# Exploring a nanobody against an Agarivorans Tsi6 domain-containing protein

The target, a Tsi6 domain-containing protein from Agarivorans: MNYSKLSASSGLALVEFSKKNISSIEEAIYDSILAQLTFISDEAKQGRNPRTSLPKGKTFTYGVLASRNFASPEELKLKGLLDEVTSHLYPEDYQ

The starting nanobody: QVQLQESGGGLVQAGGSLRLSCAASGRTFSIYVMGWFRQAPGKEREFVAAVSWRDGSTYYADSVKGRFTISRDNAKNTVFLQMNSLKPEDTAVYYCAGSAFDFVSPDRRFYTYWGKGTQVTVSS

The two are predicted to dock like this:
Amino acid sequence: MNYSKLSASSGLALVEFSKKNISSIEEAIYDSILAQLTFISDEAKQGRNPRTSLPKGKTFTYGVLASRNFASPEELKLKGLLDEVTSHLYPEDYQ
Amino acid sequence: QVQLQESGGGLVQAGGSLRLSCAASGRTFSIYVMGWFRQAPGKEREFVAAVSWRDGSTYYADSVKGRFTISRDNAKNTVFLQMNSLKPEDTAVYYCAGSAFDFVSPDRRFYTYWGKGTQVTVSS
């Protein structure tokens, strides 16, 4: 896992999510995605794998939340940032 | 944003009881778990208890099981910590915490929202 790339991609996603007025997205969905990105960024900055930090049997849900709830062009741009985070979080899937 | 406000702290003799309250306000729809952490001088903030907003299930640190009870108000947005049989080692700042993650964990890294804390002092 490339922690520098994971930290950079999750950090960028955090900044862009914080700048956008995405009031069309339910507040709970938005806050869940922000909480997950914050956790991923903080773990990556410490050189820890965010996937192994989760309780057994738990996974990140930001991708499913975005896939189900993002539709506008602006929302799909934000989803693209989440996809970039995923590429560094699950590097084995992007070989 | 979410604001958490603790109350009920104070000075109490060993063997006594206190009840802490935490009121959540703001965007409370984002809270799935509420709980309590504490921090004694010179120590790390440690988990005390939590309750799931989804199903009401509760979790306790081993050091407080049988002495502390976490509960929630039927009207959402408030949690209580009933602390019985208090010991000097329970002396700490007690923090209300809220999680935007849909699972209960003793790991503080999953708690997104934090109160300012309330002092509990147990004298011998």

All structures and binding outcomes here are computed predictions, not laboratory measurements.

## Variant 1

Binder Arg27 forms salt bridges with target Glu27 and Asp31, and binder Phe103 rests against target Pro55 and Lys58. What happens with glutamine in place of Arg27, phenylalanine in place of Tyr32, arginine in place of Ala100 and leucine in place of Phe103?

Prediction: A large loss against the starting design, our reference, with no reliable pose. Neutral glutamine cannot form salt bridges, which may contribute.

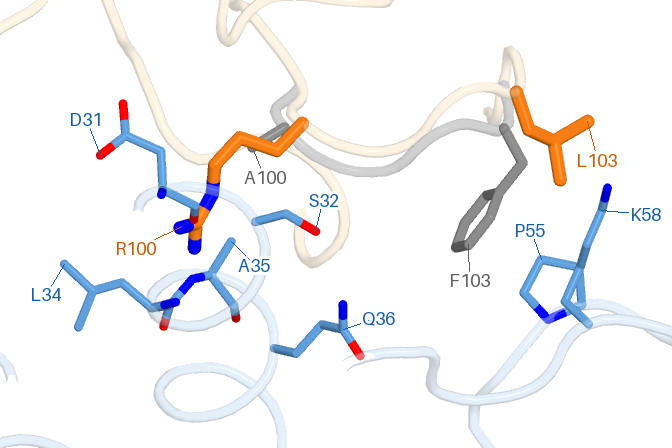
Leu103 and Arg100 overlaid on the reference pose near target Asp31 and Pro55, with old side chains gray, new ones orange and target residues blue. In every panel, a dashed line is a polar contact in that particular model; the description keeps to bonds found in a majority of the models.

## Variant 2

Binder Ser30 hydrogen-bonds to target Asp31, while binder Phe110 contacts target Phe39, Ser53, Leu54 and Pro55. What about glycine in place of Ser30, alanine in place of Phe103, tyrosine in place of Phe110 and aspartate in place of Thr112?

Prediction: The variant ranks far worse and cannot be placed confidently. Trimming two contacting side chains probably costs hydrogen bonding and packing.

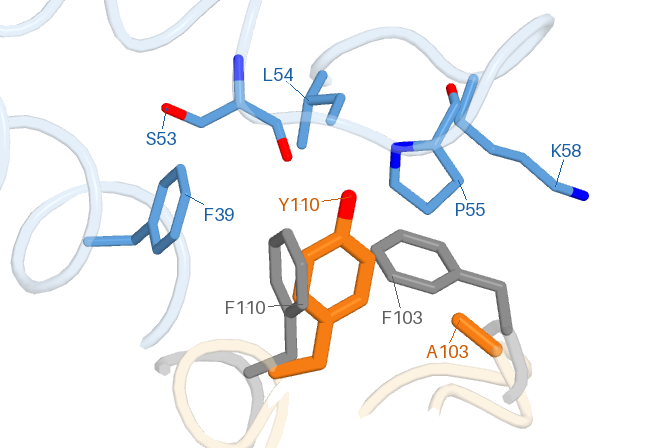
Tyr110 and Ala103 overlaid on the reference pose near target Phe39 and Pro55.

## Variant 3

Binder Thr112 only grazes target Ala35. How does serine in place of Thr112 fare alongside lysine in place of Arg27, leucine in place of Phe103 and valine in place of Phe110?

Prediction: The modelled interaction gets weaker, and the pose shifts. Binder Lys27 holds no steady contact, Ser30 loses its hydrogen bond, and Val110 merely brushes target Ala35. Binder Leu103 meets target Phe39 and Pro55, while binder Ser112 and Ala100 reach target Asp31, and the Ala100 backbone hydrogen-bonds to target Ser32. These contacts apparently fail to compensate.

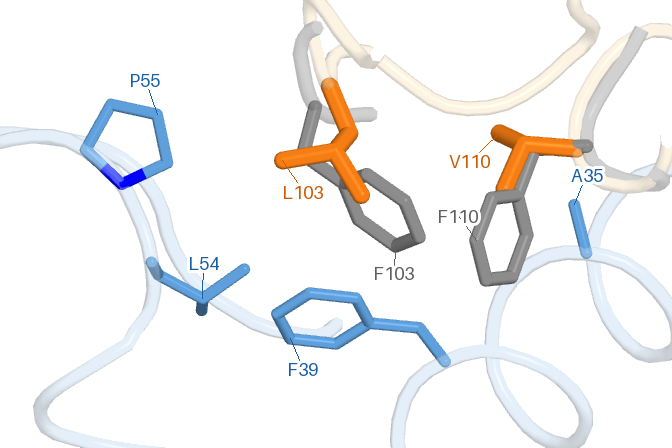
Leu103 and Val110 near target Ala35, Phe39 and Pro55, with the old binder overlaid on the new pose.

## Variant 4

Binder Arg109 lies against target Phe39 and pairs with target Glu43, despite the nearby positive charge of target Arg48. Does isoleucine in place of Arg109 help, with leucine in place of the peripheral Phe29?

Prediction: The effect is strongly negative, leaving the pose uncertain. Losing the salt bridge may outweigh any relief from repulsion.

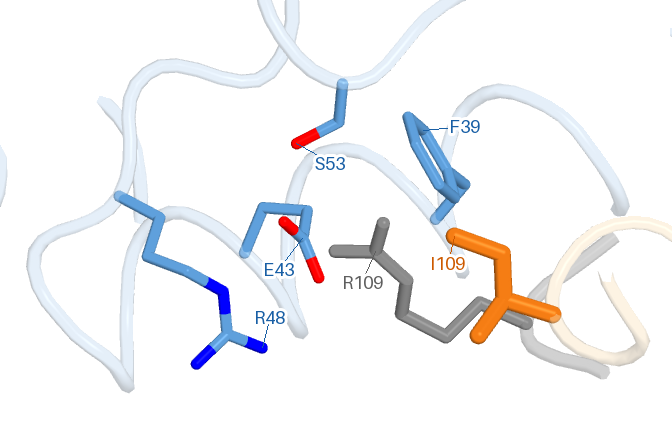
Ile109 near target Phe39, Glu43 and Arg48.

## Variant 5

Binder Phe101 sits against target Ala35, Gln36 and Phe39. What follows from glycine in place of Phe101, glutamine in place of Arg27 and tyrosine in place of both Phe103 and Phe110?

Prediction: A large loss, without a dependable pose. Removing both a ring and a positive charge plausibly undermines the hold on the target's helical surface.

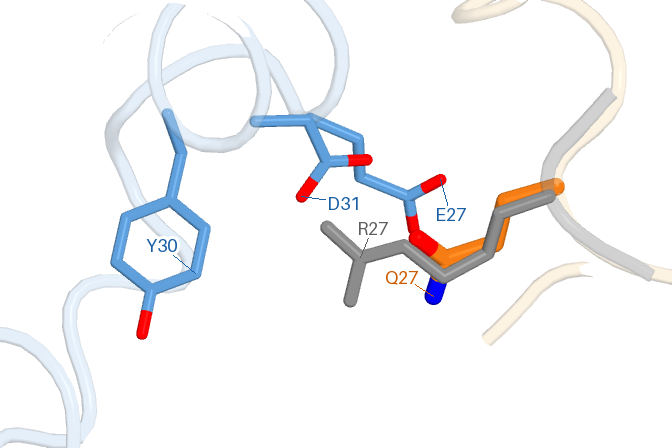
Gln27 overlaid on the reference pose near target Glu27 and Asp31.

## Variant 6

Binder Tyr113 skims target Asp31, and binder Tyr32 has no steady partner. What about tryptophan in place of both Phe29 and Phe103, phenylalanine in place of Tyr32 and arginine in place of Tyr113?

Prediction: This ranks worse, and its placement is unclear. Tryptophan may be too bulky beside target Pro55, though nothing isolates that replacement.

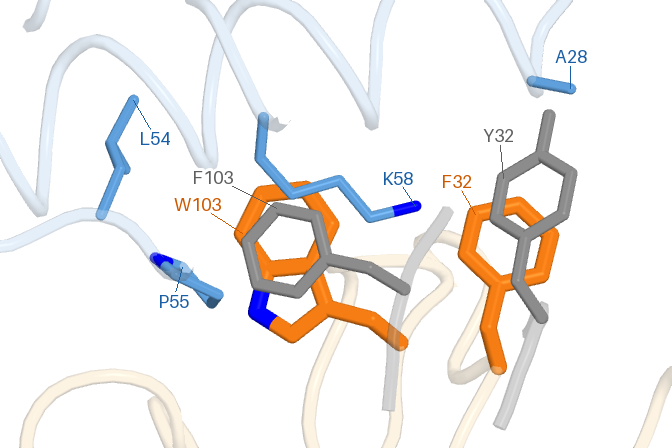
Trp103 and Phe32 with target Ala28, Pro55 and Lys58.

## Variant 7

Binder Phe103 presents a flat ring to target Pro55. Can leucine in place of Phe103 serve, with phenylalanine in place of Tyr113?

Prediction: The modelled interaction gets much weaker, with no trustworthy pose. Aromatic rings stack well on proline, so hydrophobicity alone may not suffice. The hydroxyl lost at 113 could also matter.

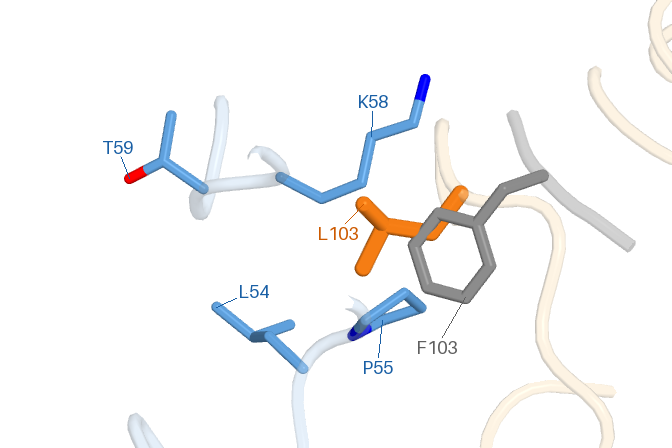
Leu103 near target Pro55 and Lys58.

## Variant 8

Binder Phe101 and Phe110 both touch target Phe39. What comes of aspartate in place of Phe101 and valine in place of Phe110?

Prediction: The loss is large and the pose unresolved. A charged group and a short side chain probably cover this nonpolar patch poorly.

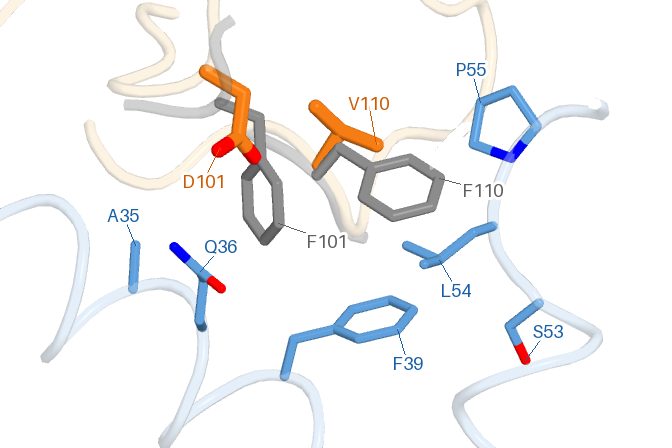
Asp101 and Val110 overlaid on the reference pose near target Ala35, Phe39 and Leu54.

## Variant 9

Binder Ala100 lightly contacts target Asp31, Ser32 and Ala35. How does arginine in place of Ala100 do, with asparagine in place of Phe110?

Prediction: It ranks far worse, and no convincing pose emerges. Arginine may crowd the target helix, while polar asparagine likely gives up hydrophobic packing.

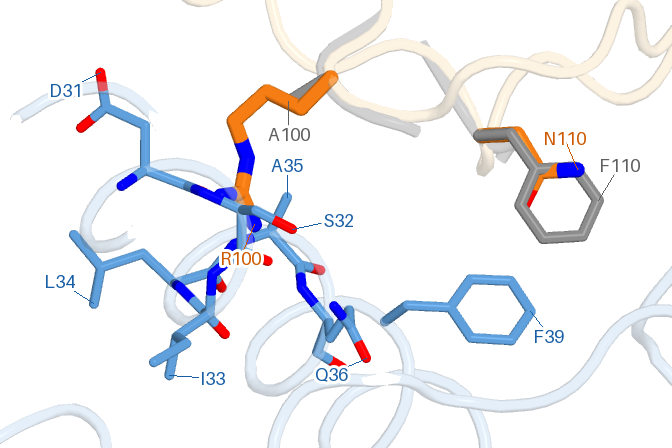
Asn110 and Arg100 overlaid on the reference pose near target Asp31, Ala35 and Phe39.

## Variant 10

Binder Ser30 sits directly against target Asp31. What about arginine in place of Ser30, tyrosine in place of both Phe29 and Phe103, and phenylalanine in place of Tyr32?

Prediction: A strongly negative effect, with uncertain placement. Arginine complements aspartate in charge, but perhaps cannot fit where serine does.

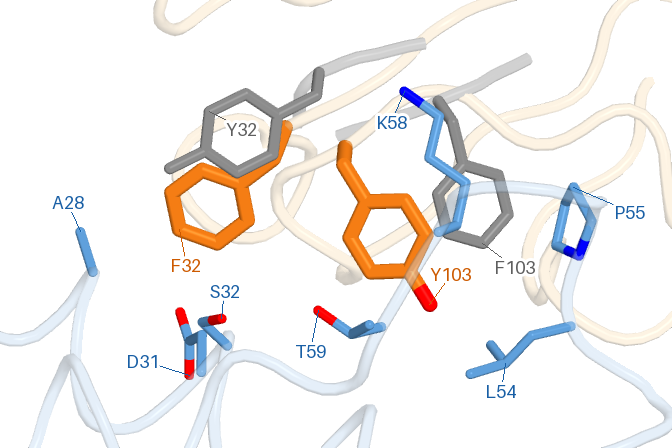
Tyr103 and Phe32 with target Ala28, Asp31 and Pro55.

## Variant 11

Binder Arg27 and Ser30 share target Asp31 as a partner. What happens with proline in place of Arg27 and aspartate in place of Ser30?

Prediction: The modelled interaction gets far weaker and lacks a reliable pose. The loop trades a positive charge for a negative one, which the acidic patch probably repels.

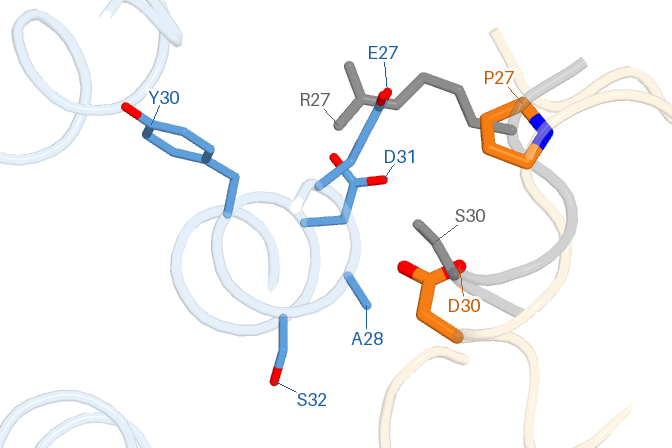
Asp30 and Pro27 near target Glu27 and Asp31.

## Variant 12

Binder Phe29 brushes target Glu27 and Ala28, while binder Ser52 makes no lasting contact. What of serine in place of Phe29 and arginine in place of Ser52?

Prediction: A gain, and this variant becomes the reference. Ser29 just grazes target Ala28 and Arg52 has no steady partner, so the contacts do not explain it.

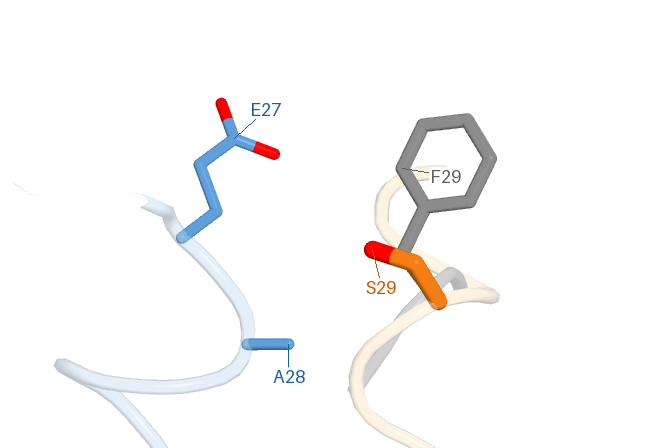
Ser29 near target Glu27 and Ala28.

## Variant 13

Binder Tyr32 now skims target Ala28, while binder Trp53, Arg54 and Val104 lack steady contacts. What about lysine in place of Tyr32, serine in place of Arg54 and leucine in place of both Trp53 and Val104?

Prediction: The variant ranks better, and all four replacements join the reference. Their contacts are essentially unchanged. Lys32 might suit the acidic surface nearby, but no salt bridge appears.

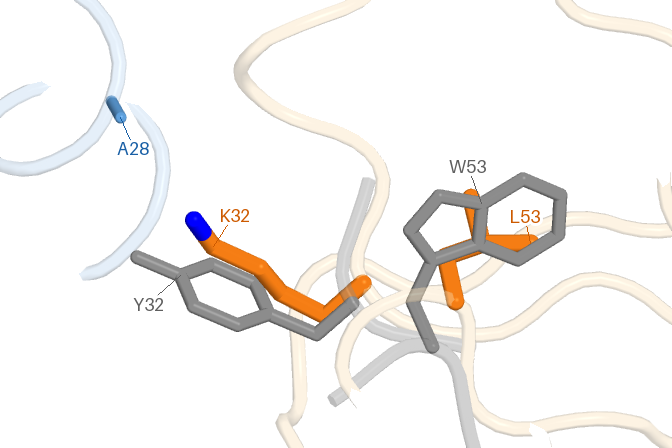
Lys32 and Leu53 with target Ala28.

## Variant 14

Binder Phe101 still lies on the target helix, and binder Phe103 on target Pro55 and Lys58. What does tyrosine in place of each do?

Prediction: A large loss, with no dependable pose. At least one site seems unable to accommodate an added hydroxyl.

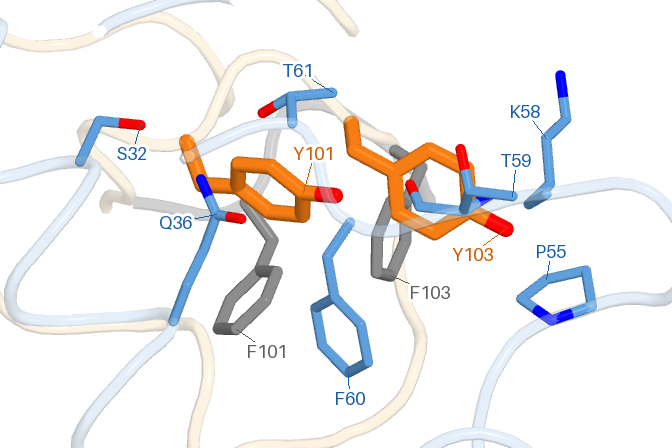
Tyr101 and Tyr103 near target Gln36, Pro55 and Lys58.

## Variant 15

Binder Arg27 still bridges target Glu27 and Asp31. How about histidine in place of Arg27 and lysine in place of Phe103?

Prediction: This ranks far worse, and the pose is doubtful. Mostly neutral histidine likely forfeits the salt bridges, and lysine may repel target Lys58.

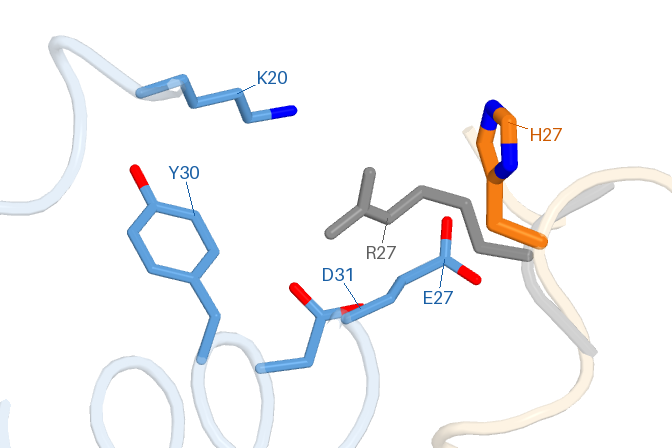
His27 overlaid on the reference pose near target Glu27 and Asp31.

## Variant 16

Neither Leu53 nor Leu104 of the binder steadily touches the target. What if the originals return, with tryptophan in place of Leu53 and valine in place of Leu104?

Prediction: The ranking is about unchanged, so the reference keeps both leucines. Neither restored residue finds a partner. This suggests that variant 13 owes its gain to Lys32, Ser54 or both.

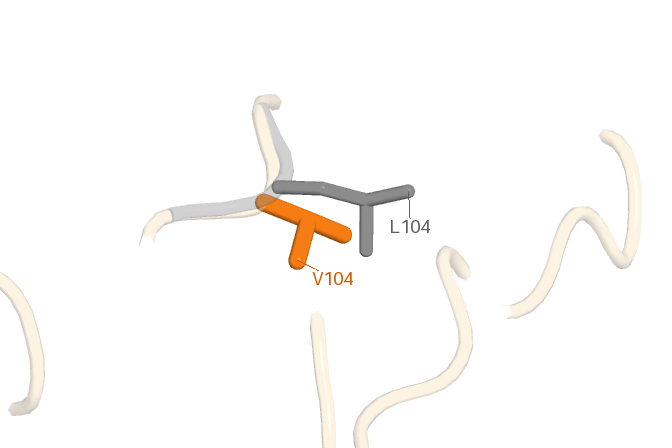
Valine in place of Leu104, with no target residue close enough to draw.

## Variant 17

Binder Arg109 pairs with target Glu43, and binder Phe110 covers target Phe39, Leu54 and Pro55. What about lysine in place of both Arg27 and Arg109, glycine in place of Ser29 and tyrosine in place of Phe110?

Prediction: The effect is strongly negative, with no clear pose. Charge is preserved, so arginine's shape may matter, though the added hydroxyl or a looser loop could equally be responsible.

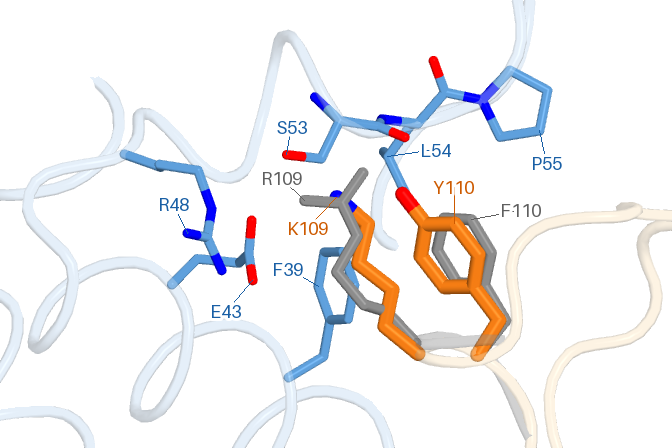
Tyr110 and Lys109 overlaid on the reference pose near target Phe39, Glu43 and Pro55.

## What the predictions favor

Variant 13 is the best design: QVQLQESGGGLVQAGGSLRLSCAASGRTSSIKVMGWFRQAPGKEREFVAAVRLSDGSTYYADSVKGRFTISRDNAKNTVFLQMNSLKPEDTAVYYCAGSAFDFLSPDRRFYTYWGKGTQVTVSS

It carries Ser29, Lys32, Arg52, Leu53, Ser54 and Leu104, and ranks far better than the start, with a moderately confident predicted interface.

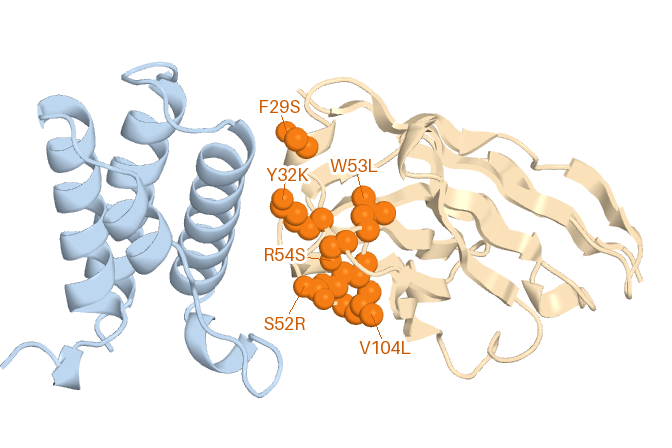
The final complex, with the target pale blue, the binder pale orange and side chains differing from the start as orange spheres.

The predicted gains come from outside the binder's six main contact residues. Every variant altering any of those six ranks worse, although none is replaced alone.

The predictions favor binder Arg27 and a small hydrogen-bonding Ser30 facing target Glu27 and Asp31, plus binder Arg109 facing target Glu43. They also favor phenylalanines at binder positions 101, 103 and 110, covering the nonpolar surface around target Ala35, Phe39, Leu54 and Pro55. They argue against shrinking those rings or making them polar, giving up either arginine, and bringing negative charge near target Asp31.